An alanine on an exposed helix lies at the centre of this binding site, its small side chain leaving room for the binder to close in around it. The target is a molybdate transport system regulatory protein from Kaistiaceae, or possibly one domain of it, and the binder is a 115-residue nanobody. All structures, and all gains, losses and ties in binding, are computed rather than measured.

Target sequence: MRSRRSPRATAKARRRDPGTMRFSNQTEGLRFRVVLKPGFALGPGKADLMAAVAQTGSLAAAGERLEMSAKRVWTLVREMNAAFREPLIETSKGGAGGGGTARLTPLGAEVLARYRTMERDAAAAIASGVADLRGFLAPD

Starting nanobody: QVQLVESGGGLVQAGGSLRLSCAASGFTGKIIYMAWYRQAPGKEREWVAAIMPDGGETKYADSVKGRFTISRDNAKNTVYLQMNSLKPEDTAVYYCYVLTLDDYWGQGTQVTVSA

Folding the sequences together gives this model.
């Protein structure tokens, strides 16, 4: 039977990832992820969402900033709030004036701060190894 | 450009007091969390105290509870660490820490507590 090469995915979707503040698995540098227990990991996606919520004050605005679907945003919020002893993100329902608000709890800010510190330390520890690997890359 | 300017370190006798200051400027966006860390010679850097800018909620390492007080100037992005009843084991370089989208560290200020 012939190869099942799928049709080429449209390059526009990938090329339309311009210089927004969004981060992904293709972002250059360390993508630091820690499985804290079976079924729960803390990584760049959850960390970036917490930071965006703190900066924007809403889940909708945070999702827009990160180019993250509303479904994905709520999934990550539920995962974080279920995993820790107290919620990391608090929300309020939208009133007559529109969408709800969101904020980091004190525990959420603490978790984010500790994640960023660990991320920085890990990046420093592997920096020379990363530099060596970059030296092996093919030229553009 | 982001700046963290620490001051207030120095030499003090055991039982004395010092007040550290950290003026934070040049940040884009909200400051989420401010803290002090310290590092003694030959030891790993340790967290000492933290404050949440909005609500003023504070947290302390067990080794400094009751002796140290973290506070913030509401009108400025300045965090303070009041250190009372100082002990020789408090001797360290003290670092200011600020979290926005990323973390930022000050250059440190030396605190030396003599017996």
């Amino acid at each position: 039977m012939r190869s099942r090469r799928s049709p080429r995915a449209t390059a526009k979707a990938r090329r339309r990832d311009p210089g927004t503040m969004r981060f992904s698995n293709q972002t250059e540098g360390l993508r630091f992820r820690v499985v804290l227990k079976p079924g729960f990991a803390l990584g760049p996606g959850k960390a970036d969402l917490m930071a965006a919520v703190a900066q924007t004050g809403s889940l909708a605005a945070a999702g827009e900033r990160l180019e993250m679907s509303a479904k994905r945003v709520w999934t990550l919020v539920r995962e974080m709030n279920a995993a820790f002893r107290e919620p990391l993100i608090e929300t309020s329902k939208g009133g007559a004036g529109g969408g709800g608000t969101a904020r980091l709890t004190p525990l959420g800010a603490e978790v984010l701060a500790r994640y960023r510190t660990m991320e920085r330390d890990a990046a420093a520890a592997i920096a020379s190894g990363v530099a060596d690997l970059r030296g092996f890359l093919a030229p553009d | 450009q982001v700046q963290l300017v620490e001051s207030g370190g120095g030499l003090v006798q055991a039982g004395g007091s010092l007040r550290l200051s950290c003026a934070a400027s040049g940040f884009t966006g909200k400051i989420i969390y401010m803290a002090w860390y310290r590092q003694a010679p030959g030891k790993e850097r340790e967290w000492v105290a933290a404050i949440m800018p909005d609500g003023g909620e504070t947290k302390y390492a067990d080794s400094v509870k009751g002796r140290f007080t973290i506070s913030r100037d509401n009108a400025k992005n300045t965090v303070y660490l009041q250190m009372n009843s100082l002990k020789p084991e408090d001797t360290a370089v003290y670092y200011c820490y600020v979290l926005t989208l990323d973390d930022y560290w000050g250059q440190g200020t030396q605190v030396t507590v003599s017996a």

Numbering runs sequentially along each chain and follows no antibody scheme. The central alanine is target A113. Each trial alters the incumbent, the best design so far, and is judged against it.

## Trial 1: G29P and Y97D

Binder G29, in CDR1, only grazes target Q55, while Y97, in CDR3, rests on target A113 and hydrogen-bonds to its backbone. If G29P and Y97D are engineered into this binder, the target is predicted to find it a far looser partner. No reliable binding pose emerges. Proline may strain the loop, and aspartate cannot replace the tyrosine's ring, but their effects cannot be separated.

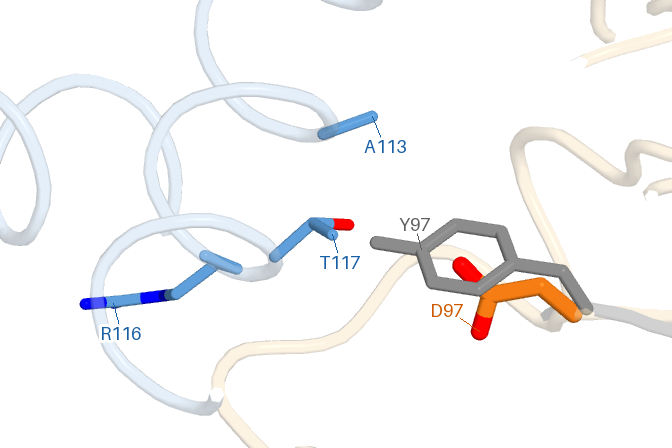
Y97D laid onto the earlier pose beside target A113, R116 and T117, with the old side chain gray, the new one orange and target residues blue. Throughout, dashed lines are the polar contacts of just the one model drawn; the description keeps to bonds found in a majority of the models.

## Trial 2: Y97F and L99E

Y97F removes the hydroxyl from the same tyrosine, and L99E replaces a CDR3 leucine nestled against target L112, A113 and R116. The pair appears severely detrimental to predicted binding. Again the binder cannot be placed with confidence. A carboxylate in a largely nonpolar contact is plausibly costly, even beside an arginine, although the missing hydroxyl may also matter.

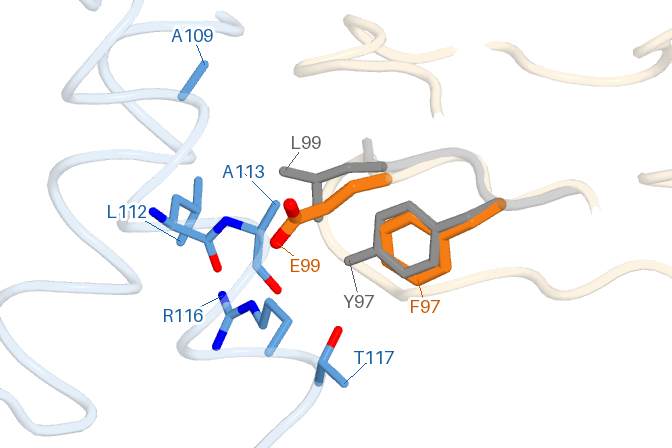
L99E and Y97F laid onto the earlier pose, with target A109, L112, A113, R116 and T117.

## Trial 3: Y33N

Binder Y33, in CDR1, lies across target A109, E110 and A113 and hydrogen-bonds to E110. With Y33N, computed binding comes out weaker than for the incumbent. Asparagine merely brushes those residues, probably because it is too short to cover the helix.

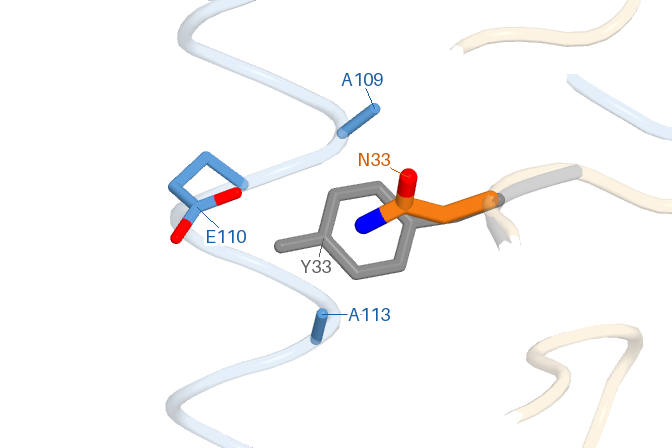
Y33N beside target A109, E110 and A113, with the old binder laid onto the new pose.

## Trial 4: Y33F

Y33F keeps the ring that covers this patch and removes the hydroxyl. If it is made, the binder is expected to bind the target worse. Phenylalanine touches the same residues but forms no hydrogen bond to target E110. Elsewhere, binder K59 gains a salt bridge to E110, and binder I32 loses contact with target A109. The hydroxyl thus seems to contribute something that the ring and the new salt bridge do not replace.

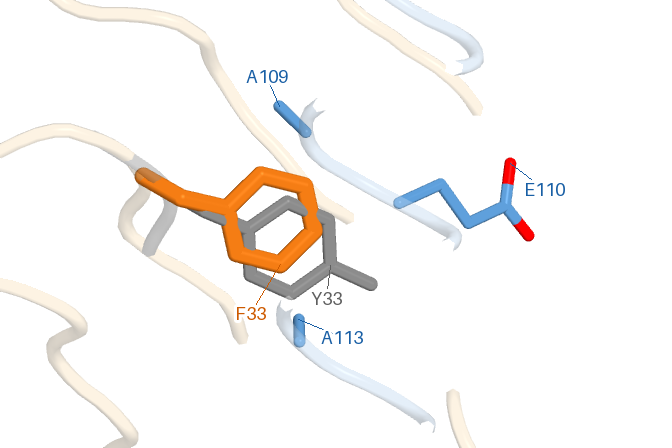
Y33F with target A109, E110 and A113.

## Trial 5: Y33I and Y97D

These changes replace both binder tyrosines that meet target A113. The variant's affinity is estimated to be far lower than that of the incumbent, which remains the starting design. No dependable pose is available to inspect, but losing both rings and their hydrogen bonds is a likely cause.

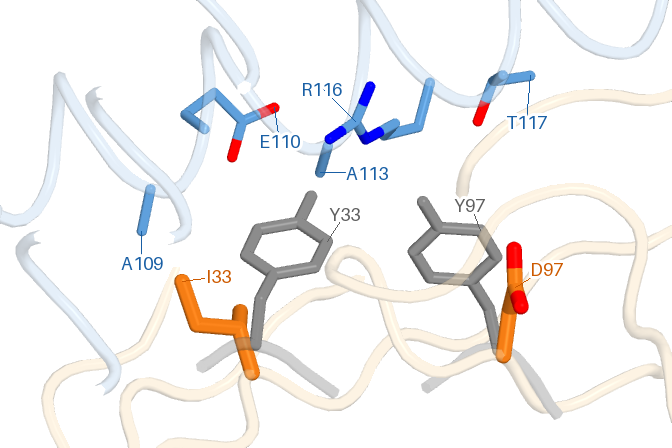
Y33I and Y97D laid onto the earlier pose, with target A109, E110, A113, R116 and T117.

## Trial 6: K30I and D103L

Binder K30 makes a backbone hydrogen bond to target Q55. Binder D103 lies against target R116 and R120, holding R120 by a salt bridge and a backbone hydrogen bond. With K30I and D103L built in, the target is predicted to find the nanobody a tighter partner, and both changes are carried forward.

Those backbone bonds survive. I30 adds packing against Q55, and L103 stays against both arginines without the salt bridge. Binder I32 also reaches target L112, and Y97 gains a hydrogen bond to target T117, while binder L101 loses its backbone bond to R116. Aliphatic side chains may suit the methylene stretches of glutamine and arginine, though neither change can be credited alone.

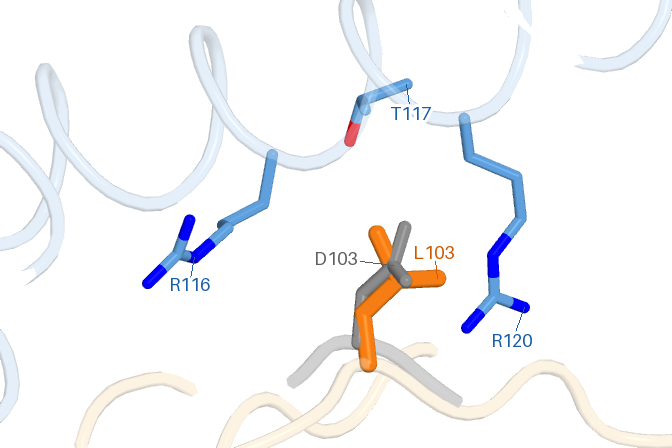
D103L with target R116, T117 and R120.

## Trial 7: I30R and L103S

Polar residues now replace the isoleucine against target Q55 and the leucine against R116 and R120. I30R with L103S appears strongly detrimental to modelled binding. The backbone bonds persist and serine adds a hydrogen bond to R120, but both positions lose their packing. The recent contacts with target L112 and T117 also vanish, while binder M52, L101 and W105 pick up others. Nonpolar contact at one or both changed positions seems worth more than the added hydrogen bond.

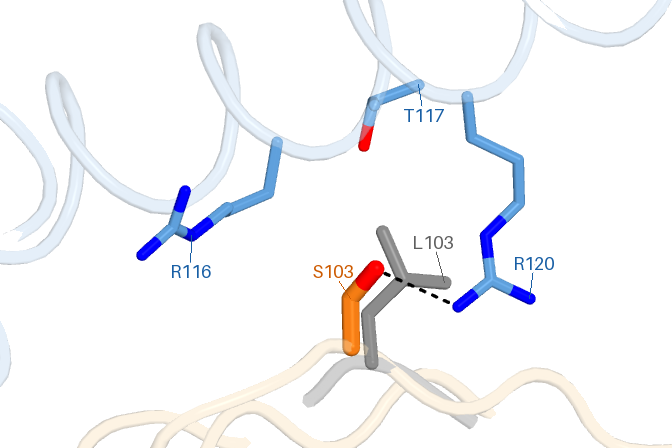
L103S with target R116, T117 and R120.

## Trial 8: G29F

Binder G29 has no side chain and scarcely reaches target Q55. With G29F, predicted binding comes out much weaker than for the incumbent. The ring settles against Q55, but binder I32 loses its contacts with target A109 and L112, suggesting that CDR1 shifts to accommodate it.

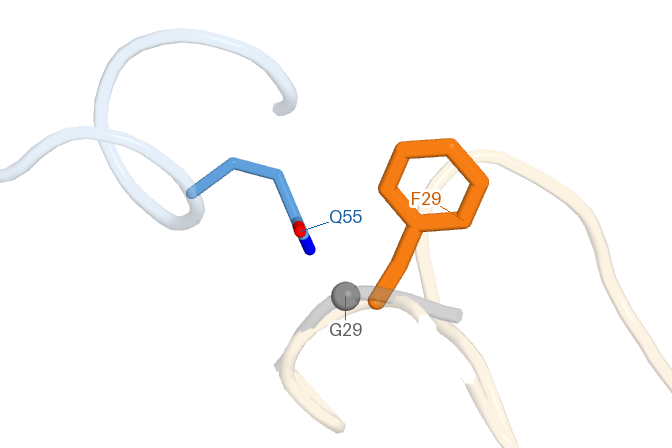
G29F with target Q55.

## Trial 9: G29L

G29L gives the same glycine, beside target Q55, a branched aliphatic side chain. If it is made, the binder is expected to bind about equally well, and the incumbent stays. Leucine also leans on Q55, and binder L101 gains contact with target A51. I32 loses L112 but keeps A109, which may be why leucine is tolerated where phenylalanine is not.

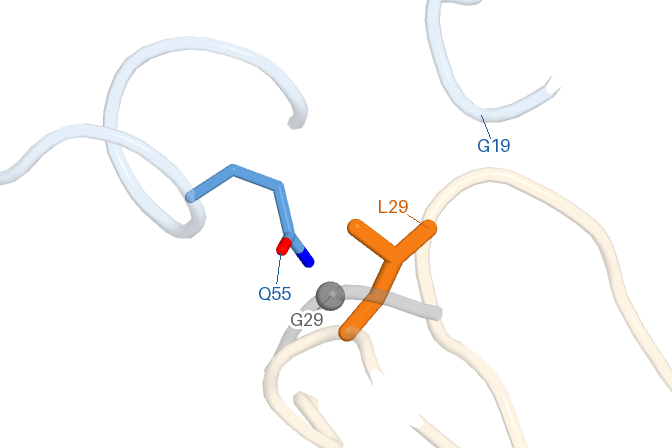
G29L with target G19 and Q55.

## Trial 10: Y33N

Y33N is now made alongside I30 and L103, where the tyrosine still covers target A109, E110 and A113 and bonds to E110. The variant's affinity is estimated to be far below the incumbent's. This time no convincing pose is found, so the gains elsewhere apparently do not make Y33 dispensable.

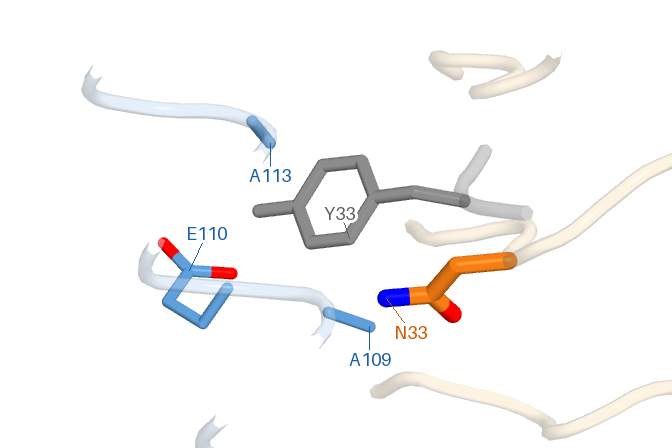
Y33N with target A109, E110 and A113.

## Trial 11: D102L and L103F

Binder D102 has no consistent target contact here, while L103 lies along target R116 and R120. If D102L and L103F are introduced, the target is predicted to find the nanobody a much looser partner. The complex is too uncertain for contacts to explain this. The ring may fit poorly, or the lost negative charge may matter near the arginines.

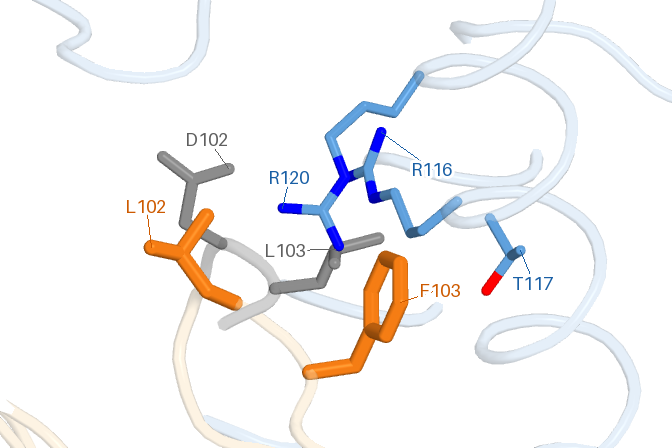
L103F and D102L with target R116, T117 and R120.

## Trial 12: T100S

T100S removes a methyl group from a CDR3 residue that only skims target Q55. It appears beneficial to computed binding and joins the incumbent. Serine touches Q55 just as lightly, and binder I32 loses contact with target L112, so the contacts do not explain the gain.

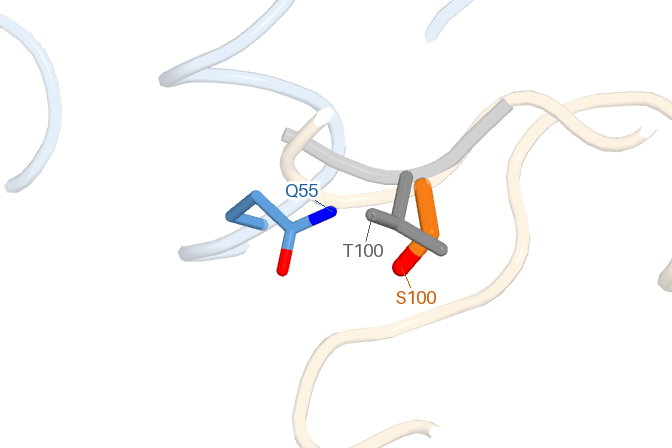
T100S with target Q55.

## Trial 13: G29F

With S100 in place, binder G29 still only grazes target Q55. With G29F, modelled binding comes out far weaker than for the incumbent. The ring meets Q55, binder L101 trades Q55 for target M21, and binder W105 gains contact with target R120. I32 again loses A109, which supports the inference that a ring here disturbs the seating of CDR1.

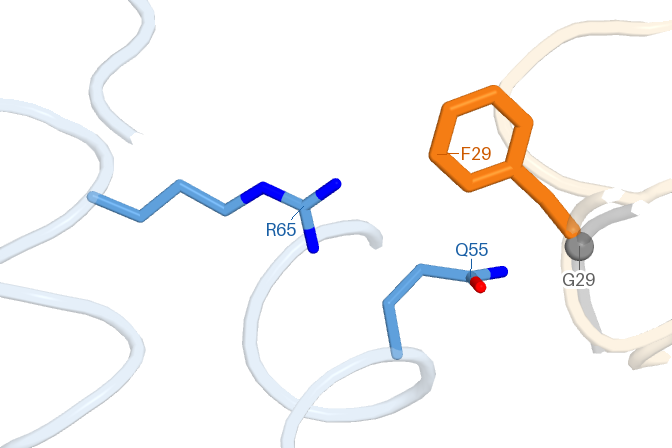
G29F with target Q55 and R65.

## Trial 14: M52I

In the incumbent, M52 of CDR2 rests against target P106. If M52I is made, the binder is expected to bind the target better, and the change is kept. Isoleucine contacts both P106 and A109, recovering a contact that methionine makes in the starting design. Its compact, less flexible side chain probably fits this nonpolar patch more snugly.

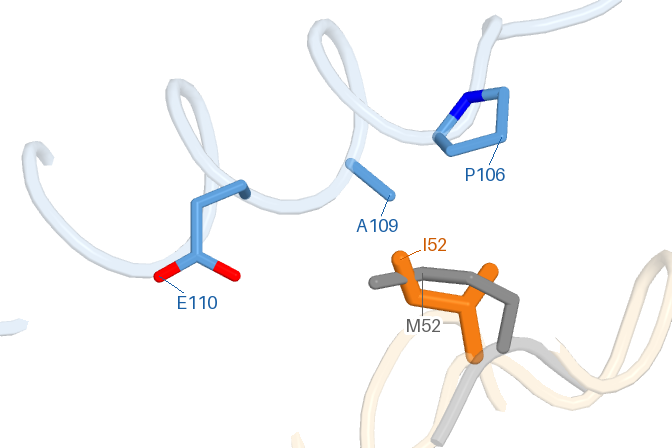
M52I with target P106, A109 and E110.

## Trial 15: Y97E

Binder Y97 sits on target A113 and hydrogen-bonds to both its backbone and T117. The Y97E variant's affinity is estimated to be far lower than the incumbent's. The binder shifts on the target, and the glutamate forms a salt bridge with target R134. This isolated change suggests that the tyrosine helps fix the pose in a way an acidic side chain cannot.

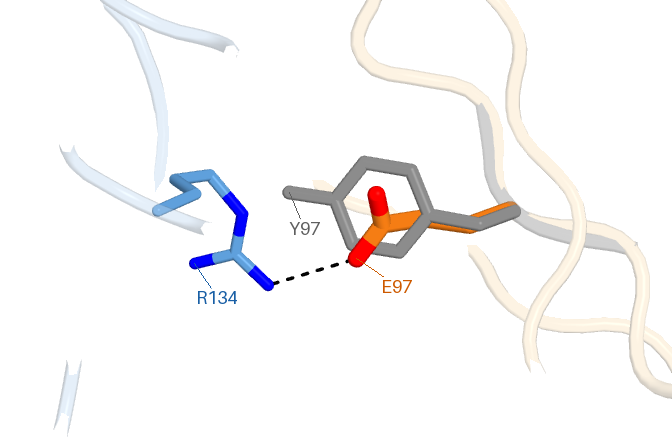
Y97E beside target R134, with the old binder laid onto the new pose.

## The resulting design

The best design overall carries K30I, M52I, T100S and D103L. It is predicted to bind far better than the starting nanobody, and its interface is modelled with confidence.

Final nanobody: QVQLVESGGGLVQAGGSLRLSCAASGFTGIIIYMAWYRQAPGKEREWVAAIIPDGGETKYADSVKGRFTISRDNAKNTVYLQMNSLKPEDTAVYYCYVLSLDLYWGQGTQVTVSA

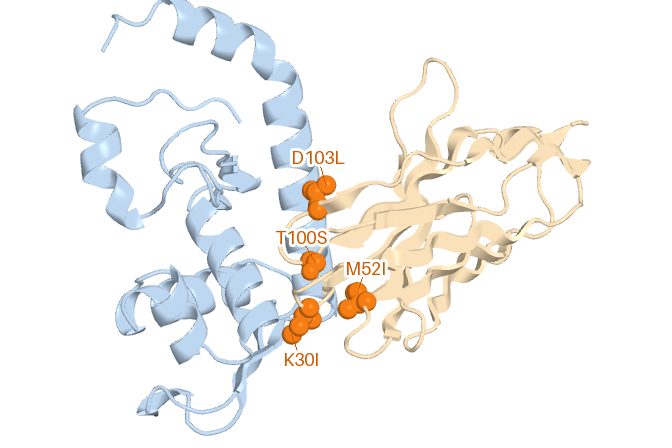
The final complex, with the target pale blue, the binder pale orange and side chains that differ from the start as orange spheres.

The predictions favor a binder that covers the target helix around A109 and A113 with nonpolar surface and hydrogen-bonds at its edges. Tyrosines at binder positions 33 and 97 do both, reaching target E110, T117 and the A113 backbone. Around them, aliphatic side chains suit the site: I52 against target P106 and A109, I32 against A54 and A109, and L99 against L112, A113 and R116. Binder I30 and L103, favored as a pair, lie along target Q55 and the R116 and R120 side chains respectively, and serine is preferred to threonine at position 100. Salt bridges join binder R45, D54 and D102 to target D121, R103 and R120 respectively, though no trial isolates their value.

The predictions argue against shortening Y33 or removing its hydroxyl, placing an acid at position 97, or putting phenylalanine at 29. Less directly, paired changes caution against an acid at 99, polar replacements at 30 and 103, and D102L with L103F. A new contact at the rim is not expected to compensate for disturbed packing on the central helix.